Side-chain changes in a nanobody against a TNT domain-containing protein

The target is a TNT domain-containing protein from Pseudonocardiaceae, possibly just one domain of it: MELEPGTEIDRFGEDDGNLVYAVGTPFSERSLVPEWVERPYHAYRVRQPVQVLTGAAIPWFEQPGGGTAYLLPDAIGELVALGRLVEISGRDRPRG

The starting nanobody, numbered sequentially along its chain, is: EVQLVESGGGLVQAGGSLRLSCVASGIRIRDLLMAWYRQPPGNERDWVATILGDYLDYADSVKGRFTVSRDNAKNTLYLQMNSLEPEDTATYYCWDAFLNIWGQGTLVTVSS

Folding the sequences together gives this model.
């Protein structure tokens, strides 16, 4: 699928990864290692259309999952450098 | 098209070692929750190991003998199997939780 400009996504972790979620997805819906809730949190906005794979997080780590995940074609930092994404500030980490 | 392709299986004597590879195409696996499973002859598929970033977990039966790892540059998941026992005989599969995709499997036979 294609993420349209203006779409907002976020991640618990640095910009060397390529798995992101719809912005504000509760942490427990992401099916990540529980300790990762304390990782650096970043949000991004799509500036140019990005082709992604999409899926729902499965239940894992005793978390319910169900959050919408997007798999980017490259690491976030590369897409920012190309002007495809921009980091945005002022978003609170969705600990739930 | 997204594919996972396992390789590295074969016949090995008890006590020996093998390294299995799972090469992914059409998907970058760096951040994916992935696992190795195995299916012994005539039995159900059993969980072996899980990797997500730096998180690793192993079935009790393989702890200390098997190591899962990932080479992001090669987009490849590995399973290093040491101190193999006849009970490790199985077809080994890699699995990706994001798309729920399995490879075709690679057969490991451990002879006594």
């Amino acid at each position: 699928m294609e993420l349209e400009p203006g779409t907002e996504i976020d991640r618990f972790g640095e910009d060397d990864g390529n798995l992101v979620y719809a912005v504000g997805t509760p942490f427990s819906e992401r099916s990540l290692v529980p300790e990762w809730v304390e990782r650096p949190y970043h949000a991004y906005r799509v500036r140019q259309p990005v082709q992604v794979l999409t899926g729902a997080a499965i239940p894992w780590f005793e978390q319910p999952g169900g959050g919408t995940a997007y798999l980017l074609p490259d690491a976030i930092g590369e897409l920012v450098a190309l002007g495809r994404l921009v980091e945005i500030s002022g978003r609170d980490r969705p600990r739930g | 098209e997204v594919q996972l392709v396992e390789s590295g299986g074969g016949l090995v004597q008890a006590g020996g070692s093998l390294r299995l590879s799972c090469v992914a195409s059409g998907i970058r696996i760096r951040d994916l929750l992935m696992a190795w499973y195995r299916q012994p002859p005539g039995n159900e598929r059993d969980w072996v190991a899980t990797i997500l970033g730096d998180y690793l977990d192993y079935a009790d039966s393989v702890k200390g003998r098997f190591t899962v790892s990932r080479d992001n540059a090669k987009n490849t998941l590995y399973l290093q199997m040491n101190s193999l026992e006849p009970e490790d005989t199985a077809t080994y599969y890699c699995w990706d939780a994001f798309l729920n995709i399995w490879g075709q499997g690679t057969l490991v036979t451990v002879s006594s």

All structures and binding effects here are computed, and none has been measured.

The first step is D31→Y + L33→I, both in the binder's CDR1. D31 forms a salt bridge with target R11, lies against G17 and L19, and hydrogen-bonds to the backbone of N18 and L19. Binder L33 rests on target W60 and F61. Introducing the pair is predicted to lower binding sharply, so the starting sequence remains the working design. The variant cannot be placed reliably on the target. Losing the aspartate's charge is a plausible cause, though either substitution could be responsible.

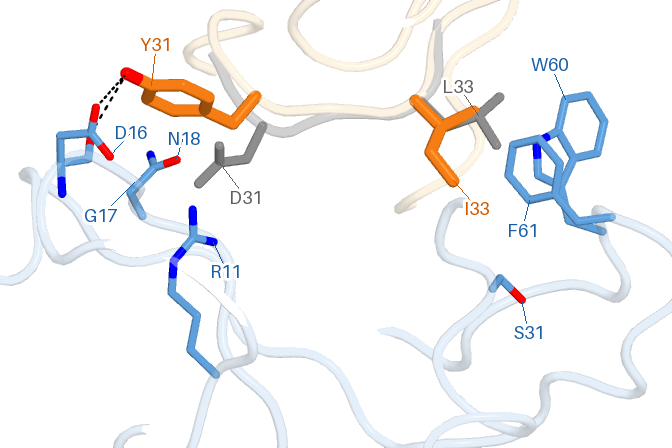
D31→Y + L33→I near target R11, N18, W60 and F61, with old side chains gray, new ones orange and target residues blue. Only one of the repeated predictions is pictured each time, with dashes for its possible hydrogen bonds; the text counts only contacts that most of the models share.

Next comes R28→I + L52→A. Binder R28, in CDR1, pairs with target D74, while L52, in CDR2, lies against target L32, W36 and F61. The model's guess is that this weakens binding, and neither is kept. I28 touches target N18, A52 only grazes its surroundings, and several binder contacts with target I58, W60 and F61 disappear. The lost charge pair and the thinner hydrophobic packing may both contribute.

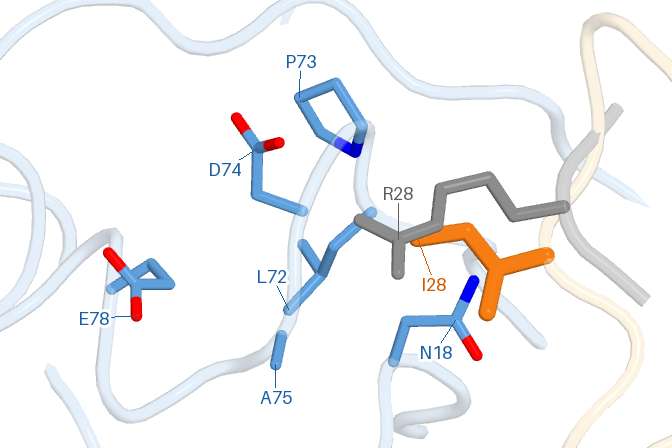
R28→I, shown with target N18, P73 and D74.

In CDR3, the next step makes A97→T + F98→Y. Binder A97 touches target I58, and F98 spreads over target L19, L53 through G55, and A69 through L71. The takeaway is that predicted binding deteriorates, so the pair is dropped. T97 still touches I58, but Y98 reaches only target L19, A57 and A69. The added hydroxyl may displace the ring, although the threonine's share is unknown.

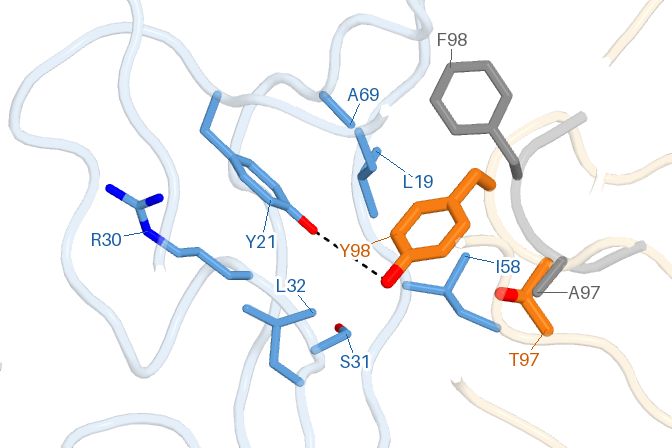
A97→T + F98→Y beside target L19, I58 and A69.

G53→D adds a side chain to a CDR2 glycine that only brushes target W36. Following this substitution, computed binding is about the same, and the working design keeps glycine. D53 lies against W36, and both it and binder D54 form salt bridges with target R39. Exposed charge pairs often gain little over contact with water, which may be the case here.

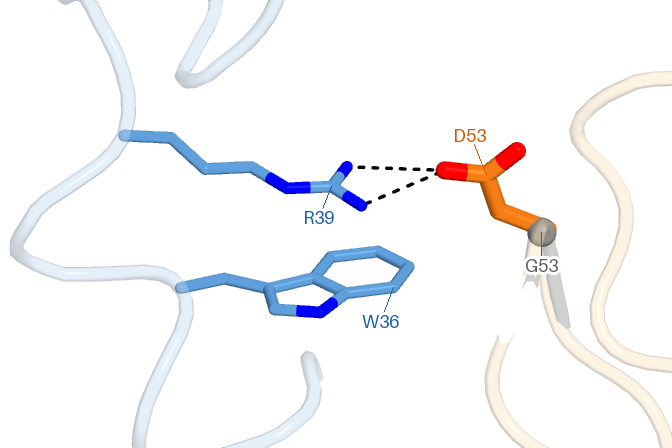
G53→D with target W36 and R39.

Now F98→Y is tried alone, on the binder ring that covers the target surface from L19 to L53 and L71. By the model's reckoning, this variant is a weaker binder than the working design, and it is set aside. Y98 retains only target L19 and A69, while binder L33 and L52 lose target F61. Tyrosine is therefore unfavorable even without T97, perhaps because the longer side chain fits poorly.

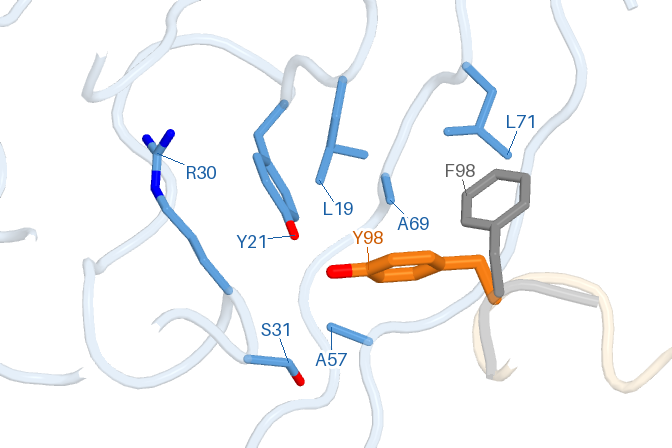
F98→Y among target L19, Y21, A69 and L71.

I27→L moves the branch point of a CDR1 side chain that rests on target L53 and L71. If we introduce it, we can expect steady binding, and isoleucine stays. L27 keeps L71 but loses L53, while binder L32 picks up target L19. Similar size and hydrophobicity probably make this an even trade.

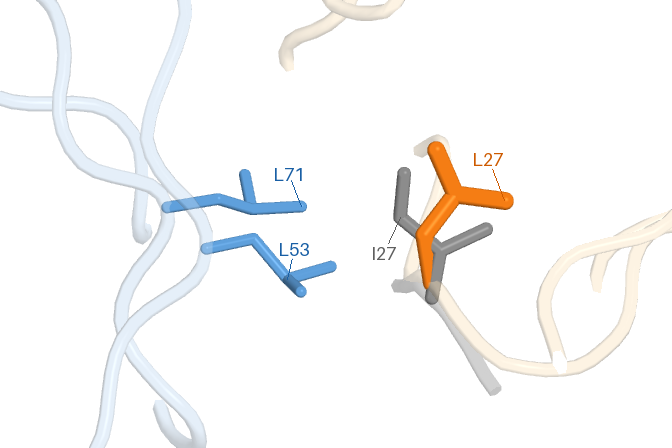
I27→L next to target L53 and L71.

F98→L takes the aromatic ring out of CDR3's broad contact around target L19, G55 and L71. Introducing it is predicted to raise binding, and the variant becomes the working design. L98 touches only target G55. Binder L99 gains target L53, and binder L52 and Y55 gain target W60, but those gains also came with tyrosine, so the contacts do not explain the result. A smaller side chain may simply let the loop settle more comfortably.

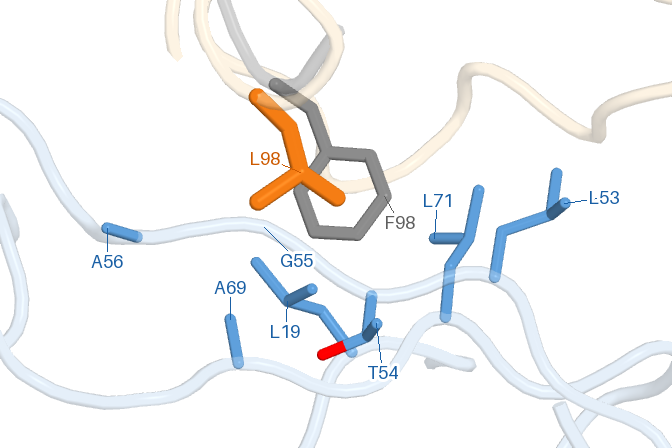
F98→L with target L19, L53, G55 and L71.

The next step is R30→K + W95→M. Binder R30, in CDR1, hydrogen-bonds to the backbone of target D16, and W95, in CDR3, now just skims target I58. The model's guess is that the pair greatly weakens binding, so it is discarded. Yet K30 keeps the hydrogen bond and adds a salt bridge to D16, and M95 still skims I58. The contacts offer no explanation, though an aromatic ring at 95 might support the binder's own loop.

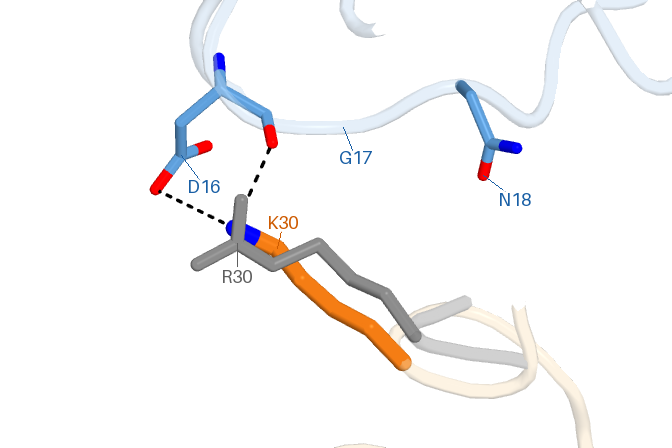
R30→K beside target D16, G17 and N18.

L33→P alters the CDR1 leucine, which at this point rests on target W60. The takeaway is that modelled binding deteriorates, and leucine stays. P33 touches target L19 and W60, but binder Y55 loses W60 and binder A97 loses target I58. Proline restricts the backbone and lacks leucine's reach, which may unsettle neighboring loops.

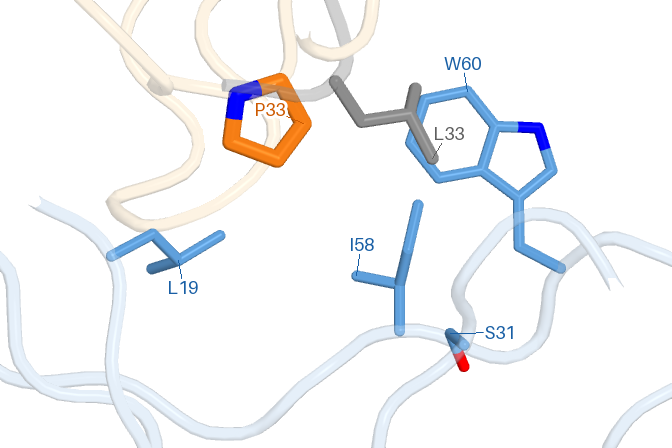
L33→P near target L19, I58 and W60.

W95→F + L98→H changes CDR3, where W95 has a glancing contact with target I58 and L98 touches target G55. Following these substitutions, predicted binding is enhanced, and both enter the working design. F95 lightly touches target I58 and W60. H98 lies against target L19 and hydrogen-bonds to target Y21 and the backbone of target R30 and S31. Binder L33 regains target F61, although binder R28 loses its salt bridge to D74. A compact ring that satisfies polar groups is an appealing explanation, but neither substitution is tested alone.

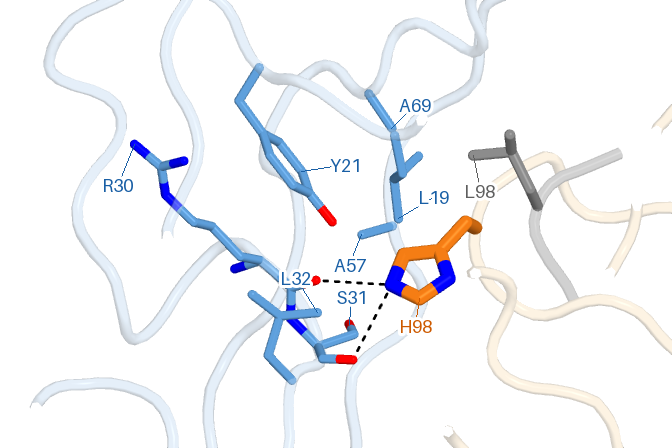
L98→H with target L19, Y21, R30 and S31.

D31→P replaces the CDR1 aspartate that pairs with target R11 and bonds to the backbone of N18 and L19. By the model's reckoning, this variant is a far weaker binder than the working design, and it is not kept. No dependable bound arrangement emerges. Proline, like tyrosine earlier, lacks the carboxylate, suggesting that this group anchors the loop, though backbone strain could add to the loss.

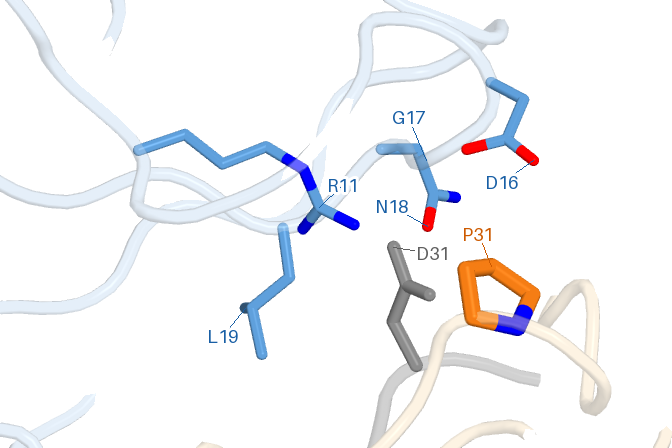
D31→P beside target R11, G17, N18 and L19.

Next is L33→I + N100→I. Binder L33 now touches target S31, W60 and F61, and N100, in CDR3, touches target I58. If we introduce both, we can expect much looser binding, so the working design stands. The model finds no convincing placement. Both variants carrying I33 behave this way, hinting that branching close to the backbone fits badly there, but each includes another substitution.

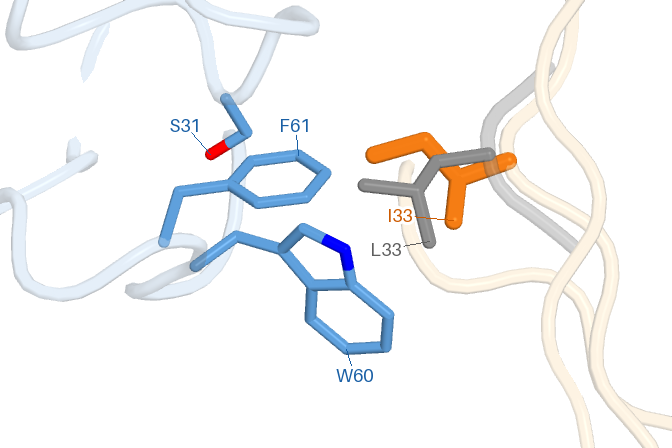
L33→I with target S31, W60 and F61.

L99→S puts a small polar side chain where a CDR3 leucine covers target L53, T54 and L71. Introducing it is predicted to lower binding steeply, and leucine is retained. The bound position becomes too uncertain to read contacts from. Serine is probably too short and too polar to cover this hydrophobic patch.

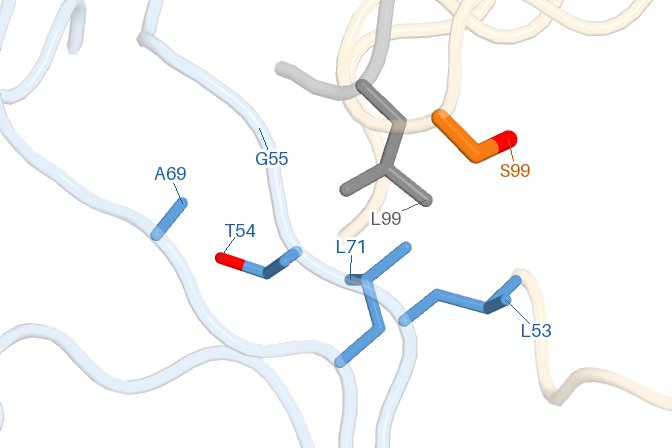
L99→S near target L53, T54 and L71.

I27→W enlarges the CDR1 residue that sits on target L53 and L71. The model's guess is that it strengthens binding, and it joins the working design. W27 keeps those contacts and extends to target V52, L72 and P73, while binder R28 and R30 gain hydrogen bonds to target N18 and D16, respectively. Since leucine made little difference, the likely benefit is the extra nonpolar surface a broad ring can cover.

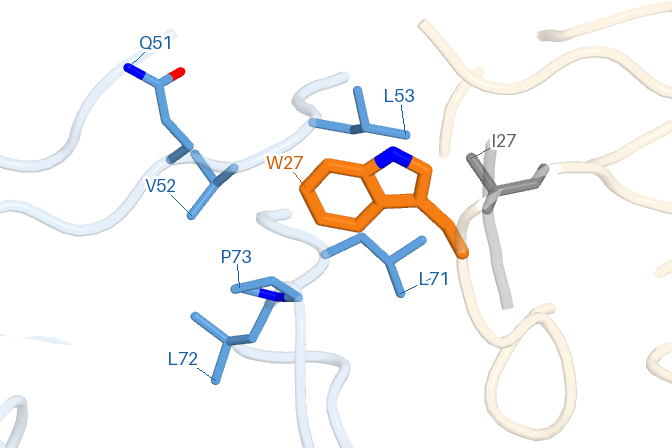
I27→W with target V52, L53, L71, L72 and P73.

L33→N swaps in a polar side chain of similar size where CDR1 meets target S31, W60 and F61. The takeaway is that predicted binding deteriorates badly, so leucine remains. N33 hydrogen-bonds to the backbone of target S31 but gives up the aromatic contacts, and binder W27 loses target V52, L72 and P73. The hydrogen bond seems poor compensation for leucine's hydrophobic fit.

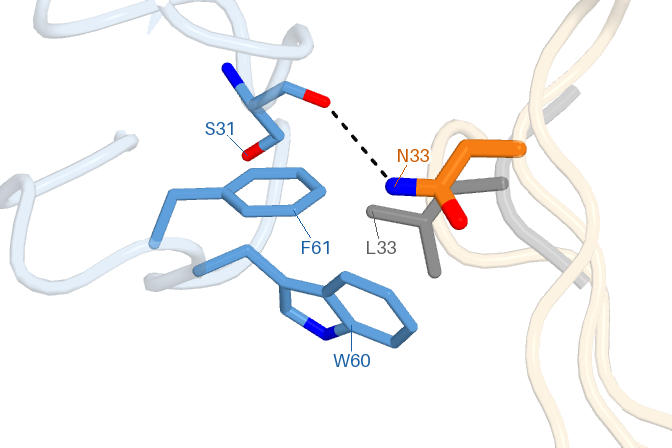
L33→N beside target S31, W60 and F61.

The next step is T50→K + N100→P. Binder T50, in CDR2, touches target W60, and N100 touches target I58. Following the pair, computed binding is greatly reduced, and neither is kept. Both new residues reach the same partners, but binder L33 loses target S31 and F61, and binder W47 loses W60. Lysine may crowd that area, or proline may distort CDR3, and this step cannot separate the two.

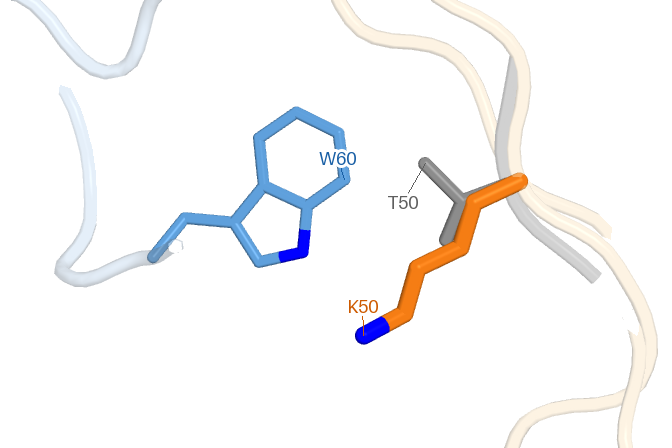
T50→K next to target W60.

The best design overall carries I27→W + W95→F + F98→H. It is predicted to bind far better than the starting nanobody, with a confidently modelled interface.

Its sequence is: EVQLVESGGGLVQAGGSLRLSCVASGWRIRDLLMAWYRQPPGNERDWVATILGDYLDYADSVKGRFTVSRDNAKNTLYLQMNSLEPEDTATYYCFDAHLNIWGQGTLVTVSS

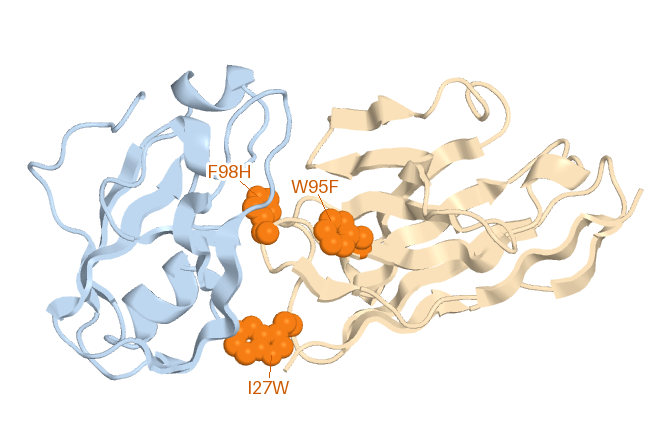
The final complex, with the target pale blue, the binder pale orange and side chains that differ from the start as orange spheres.

The predictions favor a binder that covers two hydrophobic areas and holds a polar anchor. The patch around target L53 and L71 wants a large aromatic at binder position 27 and leucine at 99. Target W60 and F61 suit leucine at binder position 33, with binder L52 and Y55 packing nearby. The anchor is binder D31, facing target R11 and the backbone of N18 and L19. At binder position 98, smaller residues are favored over phenylalanine or tyrosine, and histidine, together with F95, fares best.

The predictions argue against removing the carboxylate at 31, putting serine at 99, or using proline or asparagine at 33. Isoleucine at 33 and substitutions at 100 are suspect, though seen only in pairs. An extra salt bridge to target R39 brings no clear predicted gain.